# Edits to a minibinder against a PemK/MazF family toxin

The starting design is a helical minibinder of 93 residues, directed at a type II toxin-antitoxin system PemK/MazF family toxin from Hyphomicrobiales. All structures and binding outcomes described here are computed, and none comes from an experiment.

Target sequence: MVTSNATPNSWDVIIVPFPYSERLAEKRRPALVVSGDKLHQDGFVWIVMITGAGKPPRNGDLIIGDLASTGLPGASMVRTSKLATVEPDRILRRTGNLASGERANVSKAIQDFLAAG

Starting design: GSKEMKEKLLEFSRKTVKKIAAGDFPIDWVEVIDKLKKYLKKMSKEDAEEALEVVQEMIKEVKENKKNKYWQFILLFLLAVESHIEHAVKEKQ

Computed backbone of the complex, before any changes:
Amino acid sequence: MVTSNATPNSWDVIIVPFPYSERLAEKRRPALVVSGDKLHQDGFVWIVMITGAGKPPRNGDLIIGDLASTGLPGASMVRTSKLATVEPDRILRRTGNLASGERANVSKAIQDFLAAG
Amino acid sequence: GSKEMKEKLLEFSRKTVKKIAAGDFPIDWVEVIDKLKKYLKKMSKEDAEEALEVVQEMIKEVKENKKNKYWQFILLFLLAVESHIEHAVKEKQ
């Protein structure tokens, strides 16, 4: 059971093991929390991948404008196409959060994948 | 043709559900959408309606059972598949 102090907030930038499902994963990757309290209370956190801004663009990629608020060391983008769920106890640390002005674009990009129209 | 595309869509959907159920993340939504659109484009309205019925039954089963710990994510995926099929059926009128 994850306590409320261990539970991340929506829009937190976190460090998680990668691959996300692998028990003995050695790599560490940044990710963006996109889920709300209701899912967190059930013991799951939904995340999207954060990766370097120099990678070839894909639909749903969003360059991070306010890098300082995220605590990330270099130019980065949110890759909203890469959605996963992780258990909160897999979160190694928080580095910051996505600036509030950038959140709606992330939500819209995810919504665009999930609903045709 | 069309029946083959229906079976490919359903097989892809079942395989993706198995992937989620095994905790094999992330799901690549660019890849998912590209495949769904490719299969649906070549599918007749009738076959798309049949695919929709199968996906809707999968959704019902997930809602009633909730056995796998990732059932919410499975439901999210299947609802997205349903939405894309519904859109394609409407466009084929």

The binder rests on the target mainly through two segments. The first, a loop running into helix 2, forms backbone hydrogen bonds with target S81 and L83 and places side chains against R58, K82 and F113. The second, helix 4 with its preceding loop, extends from target D42 and E87 across W46 and the L83–T85 strand to L114 and A116. Each trial is made on, and compared with, the working design, meaning the best one up to that point.

## Trial 1: V30G

V30G sharply decreases predicted affinity. In helix 2 of the binder, V30 sits against target R58, N59, S81 and F113, whereas glycine only grazes S81 and F113. The lost packing is a likely cause, and glycine may also loosen the helix.

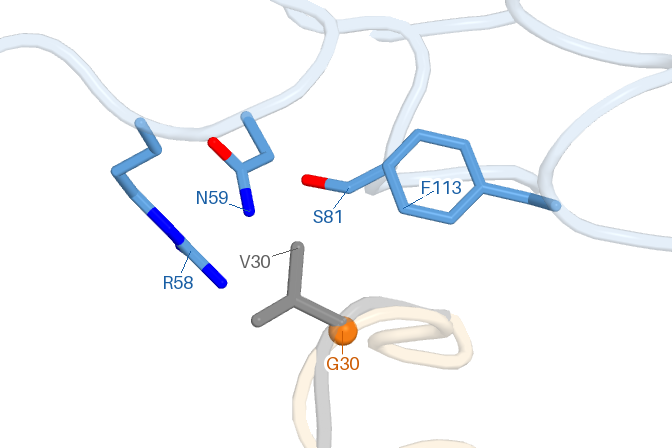
V30G beside target R58, N59, S81 and F113, with the old side chain in gray, the new residue in orange and the target in blue. Only one of the repeated predictions is pictured each time, with dashes for its possible hydrogen bonds; only those that persist from model to model count as bonds in the text.

## Trial 2: E31D and A80P

With E31D and A80P together, predicted affinity decreases steeply, and the binder has no reliable placement. Binder E31, in helix 2, only brushes target R58, while A80, in helix 4, rests on target L114. A proline that disrupts helix 4 is the more obvious suspect, but the two edits are not tested separately.

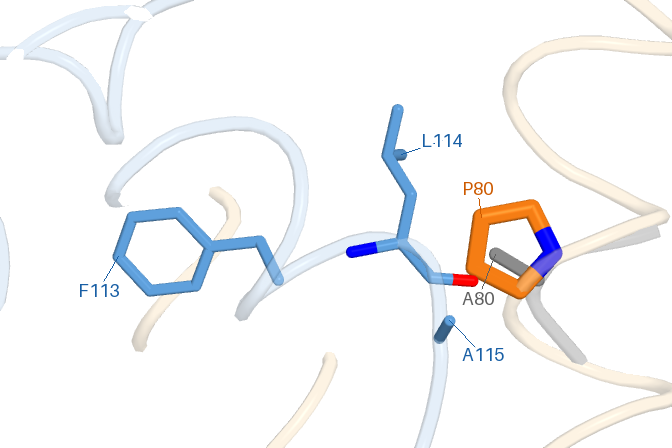
A80P near target F113, L114 and A115, with the variant overlaid on the earlier pose.

## Trial 3: D28S

D28S brings a large decrease in predicted affinity and leaves the binding mode uncertain. The binder's loop aspartate forms a salt bridge with target R58 and lies against K82. Serine is shorter and neutral, so it probably cannot hold this positively charged patch.

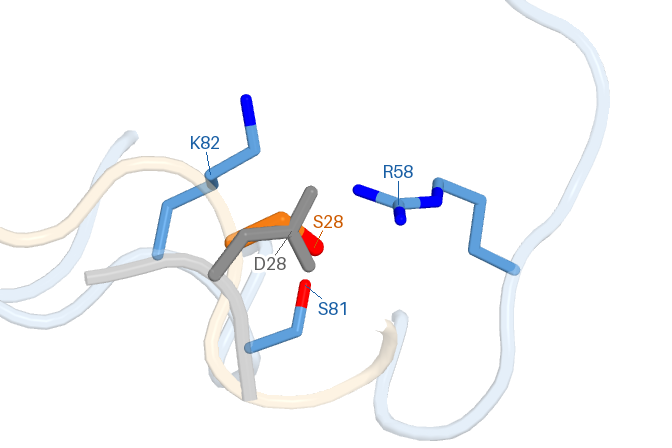
D28S with target R58, S81 and K82, the variant superposed on the earlier pose.

## Trial 4: I27V

Predicted affinity decreases greatly with I27V, and no dependable pose emerges. Binder I27 hydrogen-bonds to target L83 backbone to backbone, which valine could also do, so this contact does not explain the result. The isoleucine side chain may help to hold the loop in shape.

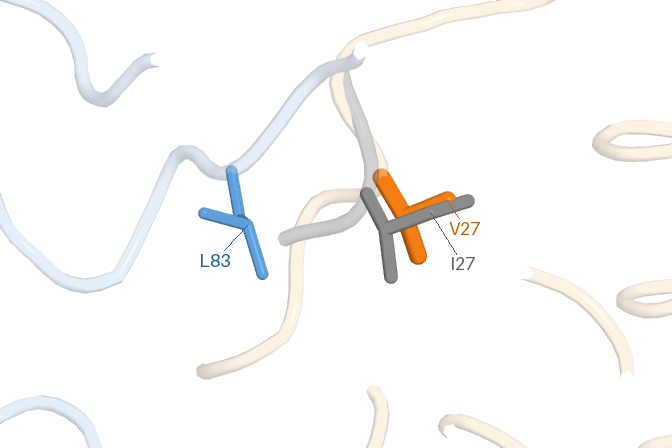
I27V next to target L83, with the variant placed on the earlier pose.

## Trial 5: F73A

F73A strongly decreases predicted affinity, and the model cannot place the binder with confidence. From helix 4, the phenylalanine ring covers target W46, L83, A84 and T85. A methyl group presumably leaves much of this largely nonpolar surface unfilled.

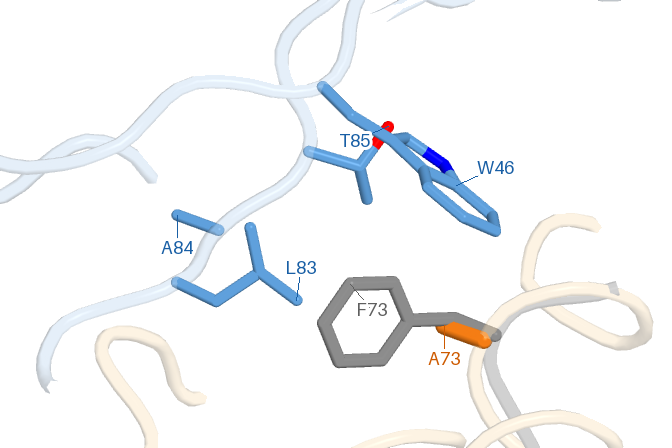
F73A facing target W46, L83, A84 and T85, the variant overlaid on the earlier pose.

## Trial 6: I33R and K69I

The pair I33R and K69I gives a large decrease in predicted affinity, with no settled pose. Binder I33 lies against target F113, and the loop residue K69 forms a salt bridge with target E87. One edit puts a charge into a nonpolar contact and the other removes a charge from an ion pair, so either could be responsible.

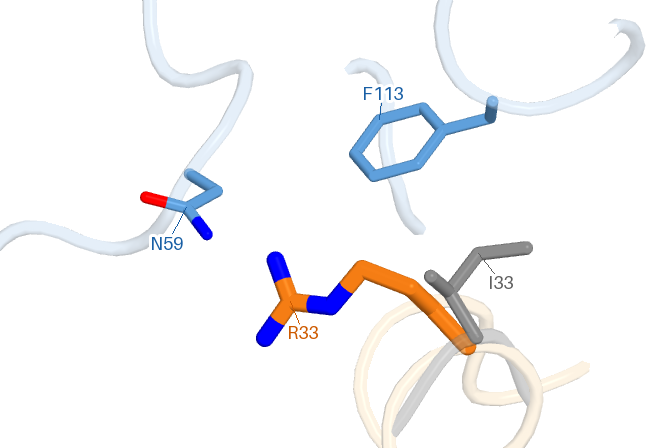
I33R near target N59 and F113, with the variant superposed on the earlier pose.

## Trial 7: K63E

K63E greatly increases predicted affinity and enters the working design. Position 63 lies in binder helix 3, where neither lysine nor glutamate makes a lasting contact with the target, so direct contacts do not account for the gain. The charge reversal might act through the binder's own fold or through longer-range electrostatics.

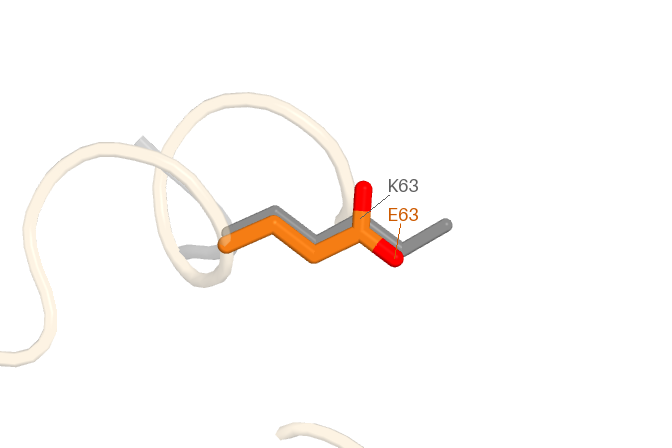
K63E, with no target residue near enough to be drawn.

## Trial 8: I27V and H84Q

Combining I27V with H84Q decreases predicted affinity severely and yields no trustworthy pose. Binder I27 pairs with the backbone of target L83, and H84, in helix 4, rests on target A116. I27V alone has a similar effect in trial 4, so little can be concluded about glutamine at position 84.

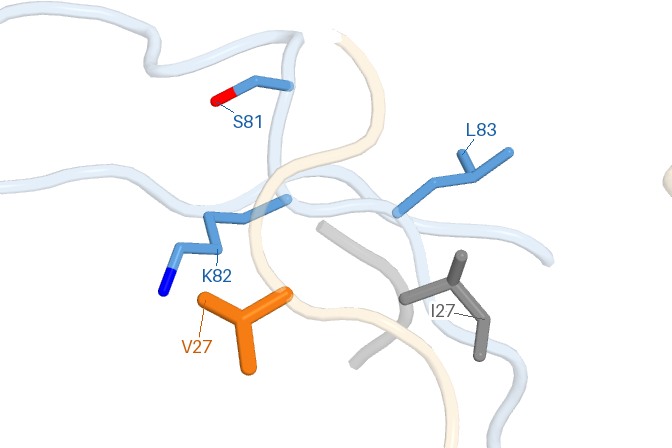
I27V beside target S81, K82 and L83, the variant placed on the earlier pose.

## Trial 9: W29L

Predicted affinity increases with W29L, which is carried forward alongside K63E. In the working design, binder W29 lies against target S81, L83, F113 and L114, and its backbone hydrogen-bonds to that of S81. Leucine keeps all of these interactions. The partners being the same, the gain may reflect an easier fit of the smaller, more flexible side chain into this hydrophobic pocket.

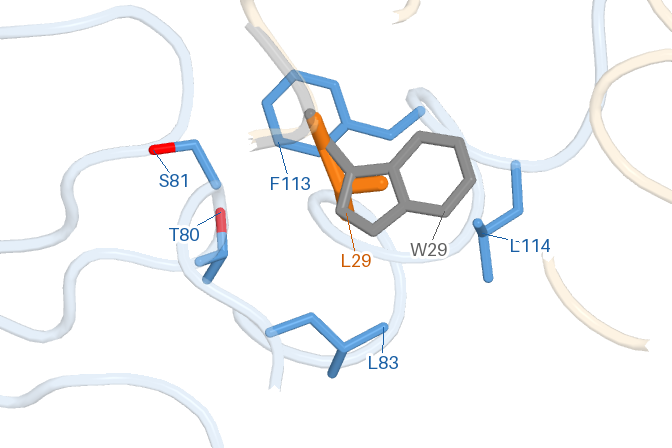
W29L among target T80, S81, L83, F113 and L114.

## Trial 10: I27F

I27F causes a large decrease in predicted affinity. The backbone hydrogen bond to target L83 survives, but nearby, binder P26 gains contact with target F18 while V30 loses contact with target R58. The ring appears to shift the loop and the start of helix 2. With both valine and phenylalanine faring poorly, the position seems to depend on the particular shape of isoleucine.

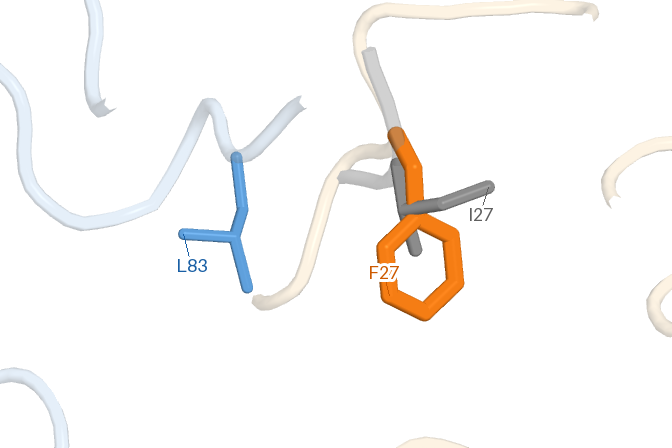
I27F next to target L83.

## Trial 11: L76F

With L76F, predicted affinity decreases. Leucine in binder helix 4 touches target W46 and L114, and phenylalanine reaches L83 as well. However, binder L29 loses contact with target L114, and binder S83 loses its hydrogen bond to the backbone of target A116. The larger ring probably makes room for itself at the expense of its neighbours.

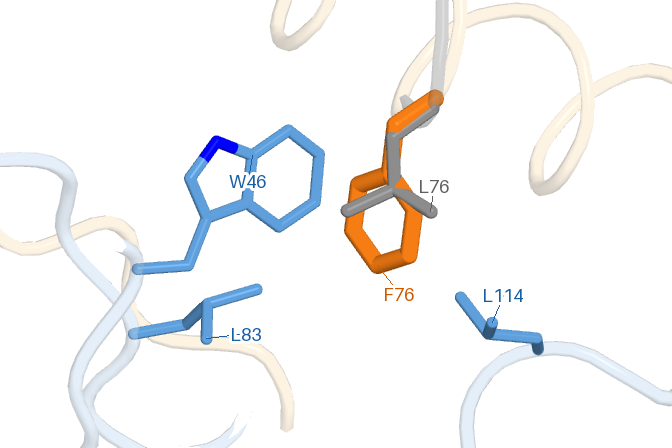
L76F with target W46, L83 and L114.

## Trial 12: L79M

L79M leaves predicted affinity essentially unchanged and is not retained. Although position 79 belongs to binder helix 4, neither side chain touches the target consistently. A swap between similar hydrophobic residues outside the contact surface plausibly matters little.

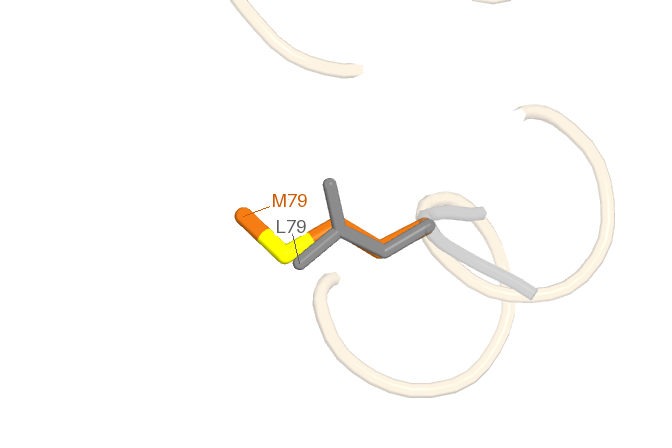
L79M, which has no target residue close enough to show.

## Trial 13: F73Y

A steep decrease in predicted affinity follows F73Y. The binder's tyrosine still lies on target L83, A84 and T85 and adds a hydrogen bond to the L83 backbone, but the contact with W46 is gone. Accommodating the hydroxyl may move the ring away from the tryptophan, a cost the new bond does not seem to repay. Together with F73A, this suggests that the site prefers a large, wholly nonpolar side chain.

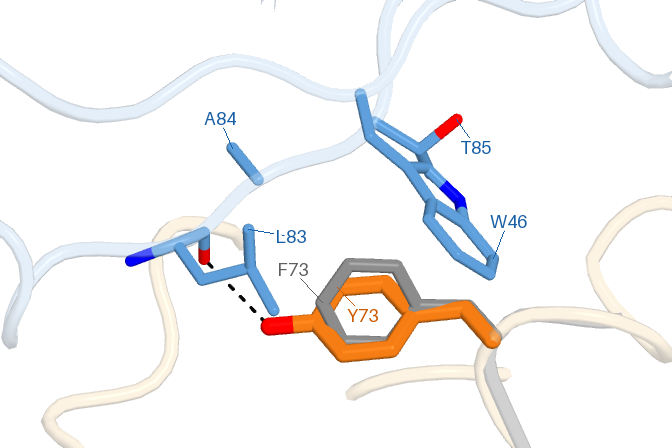
F73Y against target W46, L83, A84 and T85.

## Trial 14: S83V

S83V decreases predicted affinity by a wide margin. The serine, in binder helix 4, hydrogen-bonds to the backbone of target A116. Valine instead presses against A115 and A116, and binder L29 loses contact with target L114. This stretch of target backbone appears better served by a small polar partner than by added nonpolar bulk.

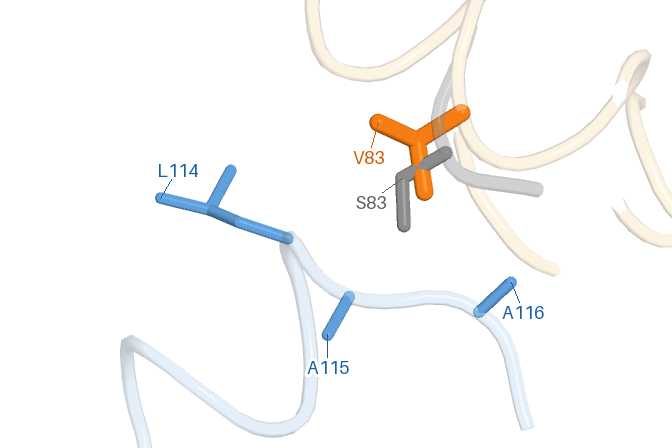
S83V near target L114, A115 and A116.

## Trial 15: I33V and Q72R

Together, I33V and Q72R increase predicted affinity, and both join the working design. Binder V33 keeps the contact that isoleucine makes with target F113. In helix 4, Q72 touches target L39 and hydrogen-bonds to D42, whereas arginine gives up L39 and lies against D42 in a salt bridge. Binder H87 also gains contact with target G117. The new ion pair is a plausible contributor, but neither edit is tested alone.

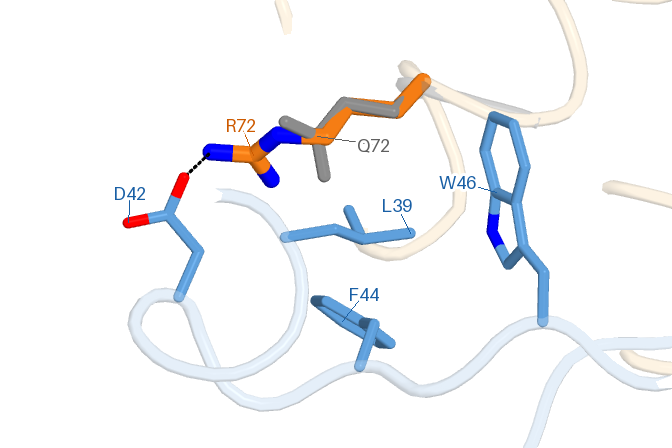
Q72R with target L39, D42, F44 and W46.

## Trial 16: L29Y and F73L

Predicted affinity decreases sharply when L29Y and F73L are made together, and the complex has no well-defined pose. Binder L29 occupies the pocket formed by target S81, L83, F113 and L114, while F73 covers target W46 and L83–T85. The edits bring a hydroxyl to one hydrophobic site and remove a ring from the other, and this trial cannot separate their effects.

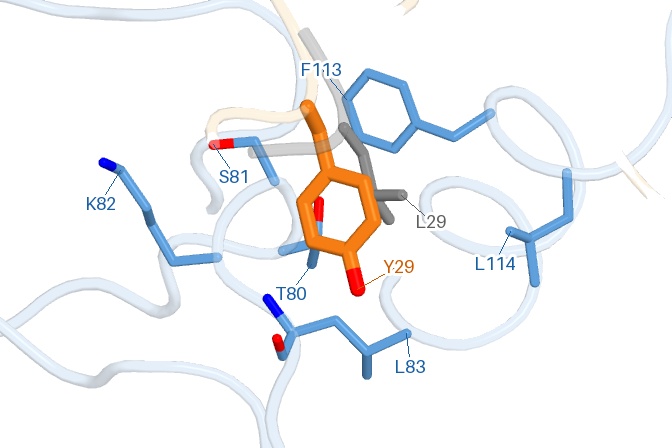
L29Y among target T80, S81, K82, L83, F113 and L114, the variant overlaid on the earlier pose.

## Trial 17: L29V

L29V decreases predicted affinity. Valine keeps the backbone bond to target S81 and the contacts with S81, L83 and F113, but no longer reaches L114. Binder V32 and A80 now touch target F113, and H84 hydrogen-bonds to its backbone. Meanwhile, binder V30 loses target R58 and F113, and F73 loses W46. The interface seems to resettle less favorably around a side chain too short for the pocket.

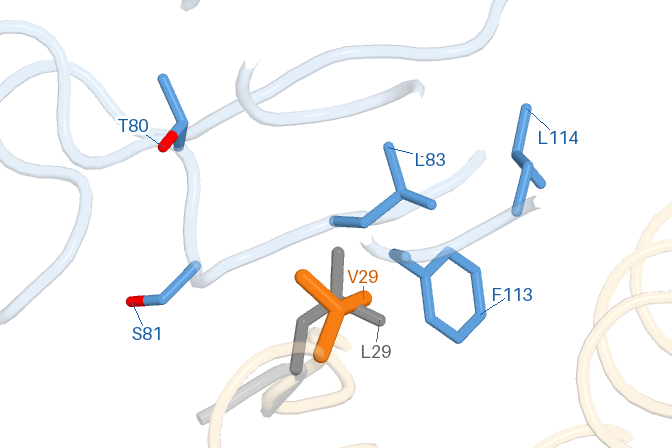
L29V among target T80, S81, L83, F113 and L114.

## Trial 18: L29Y

On its own, L29Y produces a large decrease in predicted affinity, with no reliable pose to set against leucine's contacts at target S81, L83, F113 and L114. This edit could therefore account for trial 16, leaving the effect of F73L unknown. Size alone is an unlikely explanation, since the larger tryptophan fits here in the starting design. Tyrosine's shape or its hydroxyl may be what the pocket rejects.

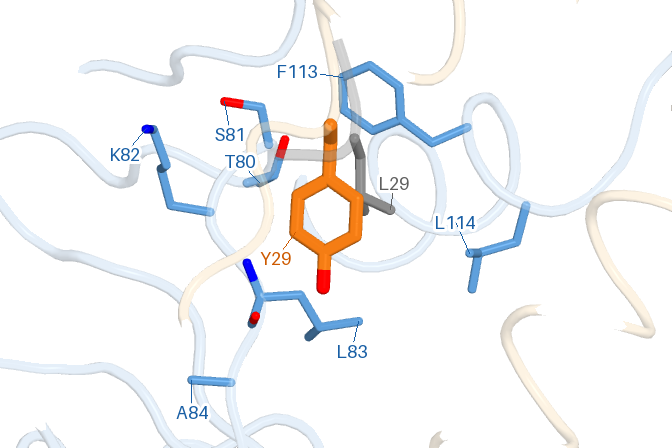
L29Y with target T80, S81, K82, L83, A84, F113 and L114, the variant superposed on the earlier pose.

## The final design

The best design overall is that of trial 15, which carries W29L, I33V, K63E and Q72R. Its predicted affinity is far higher than that of the starting design, and its interface is modelled with confidence.

Final design: GSKEMKEKLLEFSRKTVKKIAAGDFPIDLVEVVDKLKKYLKKMSKEDAEEALEVVQEMIKEVEENKKNKYWRFILLFLLAVESHIEHAVKEKQ

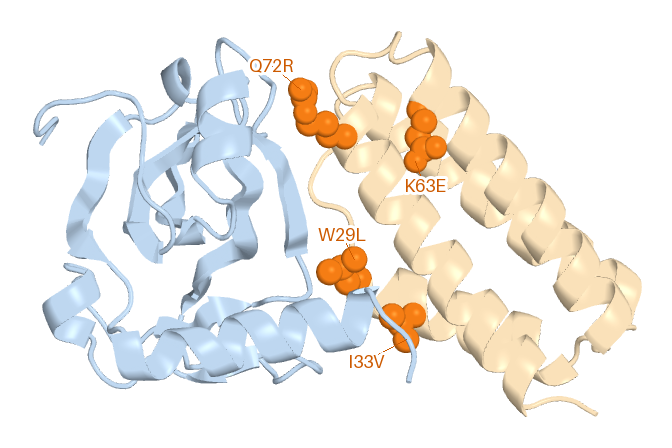
The whole final complex, with the target in pale blue, the binder in pale orange and the side chains that differ from the start as orange spheres.

## What this target wants from a binder

The predictions favor a closely fitted hydrophobic centre over target W46, L83, F113 and L114. On the binder, this means leucine at 29, valine at 30, phenylalanine at 73 and leucine at 76. The segment that pairs with the backbone of target S81 and L83 does best with isoleucine at 27. A small residue at 80 and an aliphatic one at 33 complete the packing, although both are varied only in paired edits.

Around this centre, the predictions favor complementary polar groups. Binder D28 forms salt bridges with target R58 and K82 in the final model, and binder S83 hydrogen-bonds to the backbone of A116. Binder R72 and K69 meet target D42 and E87, though their individual contributions are not isolated. Away from the interface, glutamate is strongly preferred to lysine at 63, for reasons the contacts do not reveal.

The changes to avoid, by these predictions, are shrinking the side chains at 27, 30 or 73, shortening 29 to valine, placing tyrosine at 29 or 73, adding a ring at 27 or 76, and removing the charge at 28 or the hydroxyl at 83. In these models, a new contact is often a poor trade when it displaces an existing one.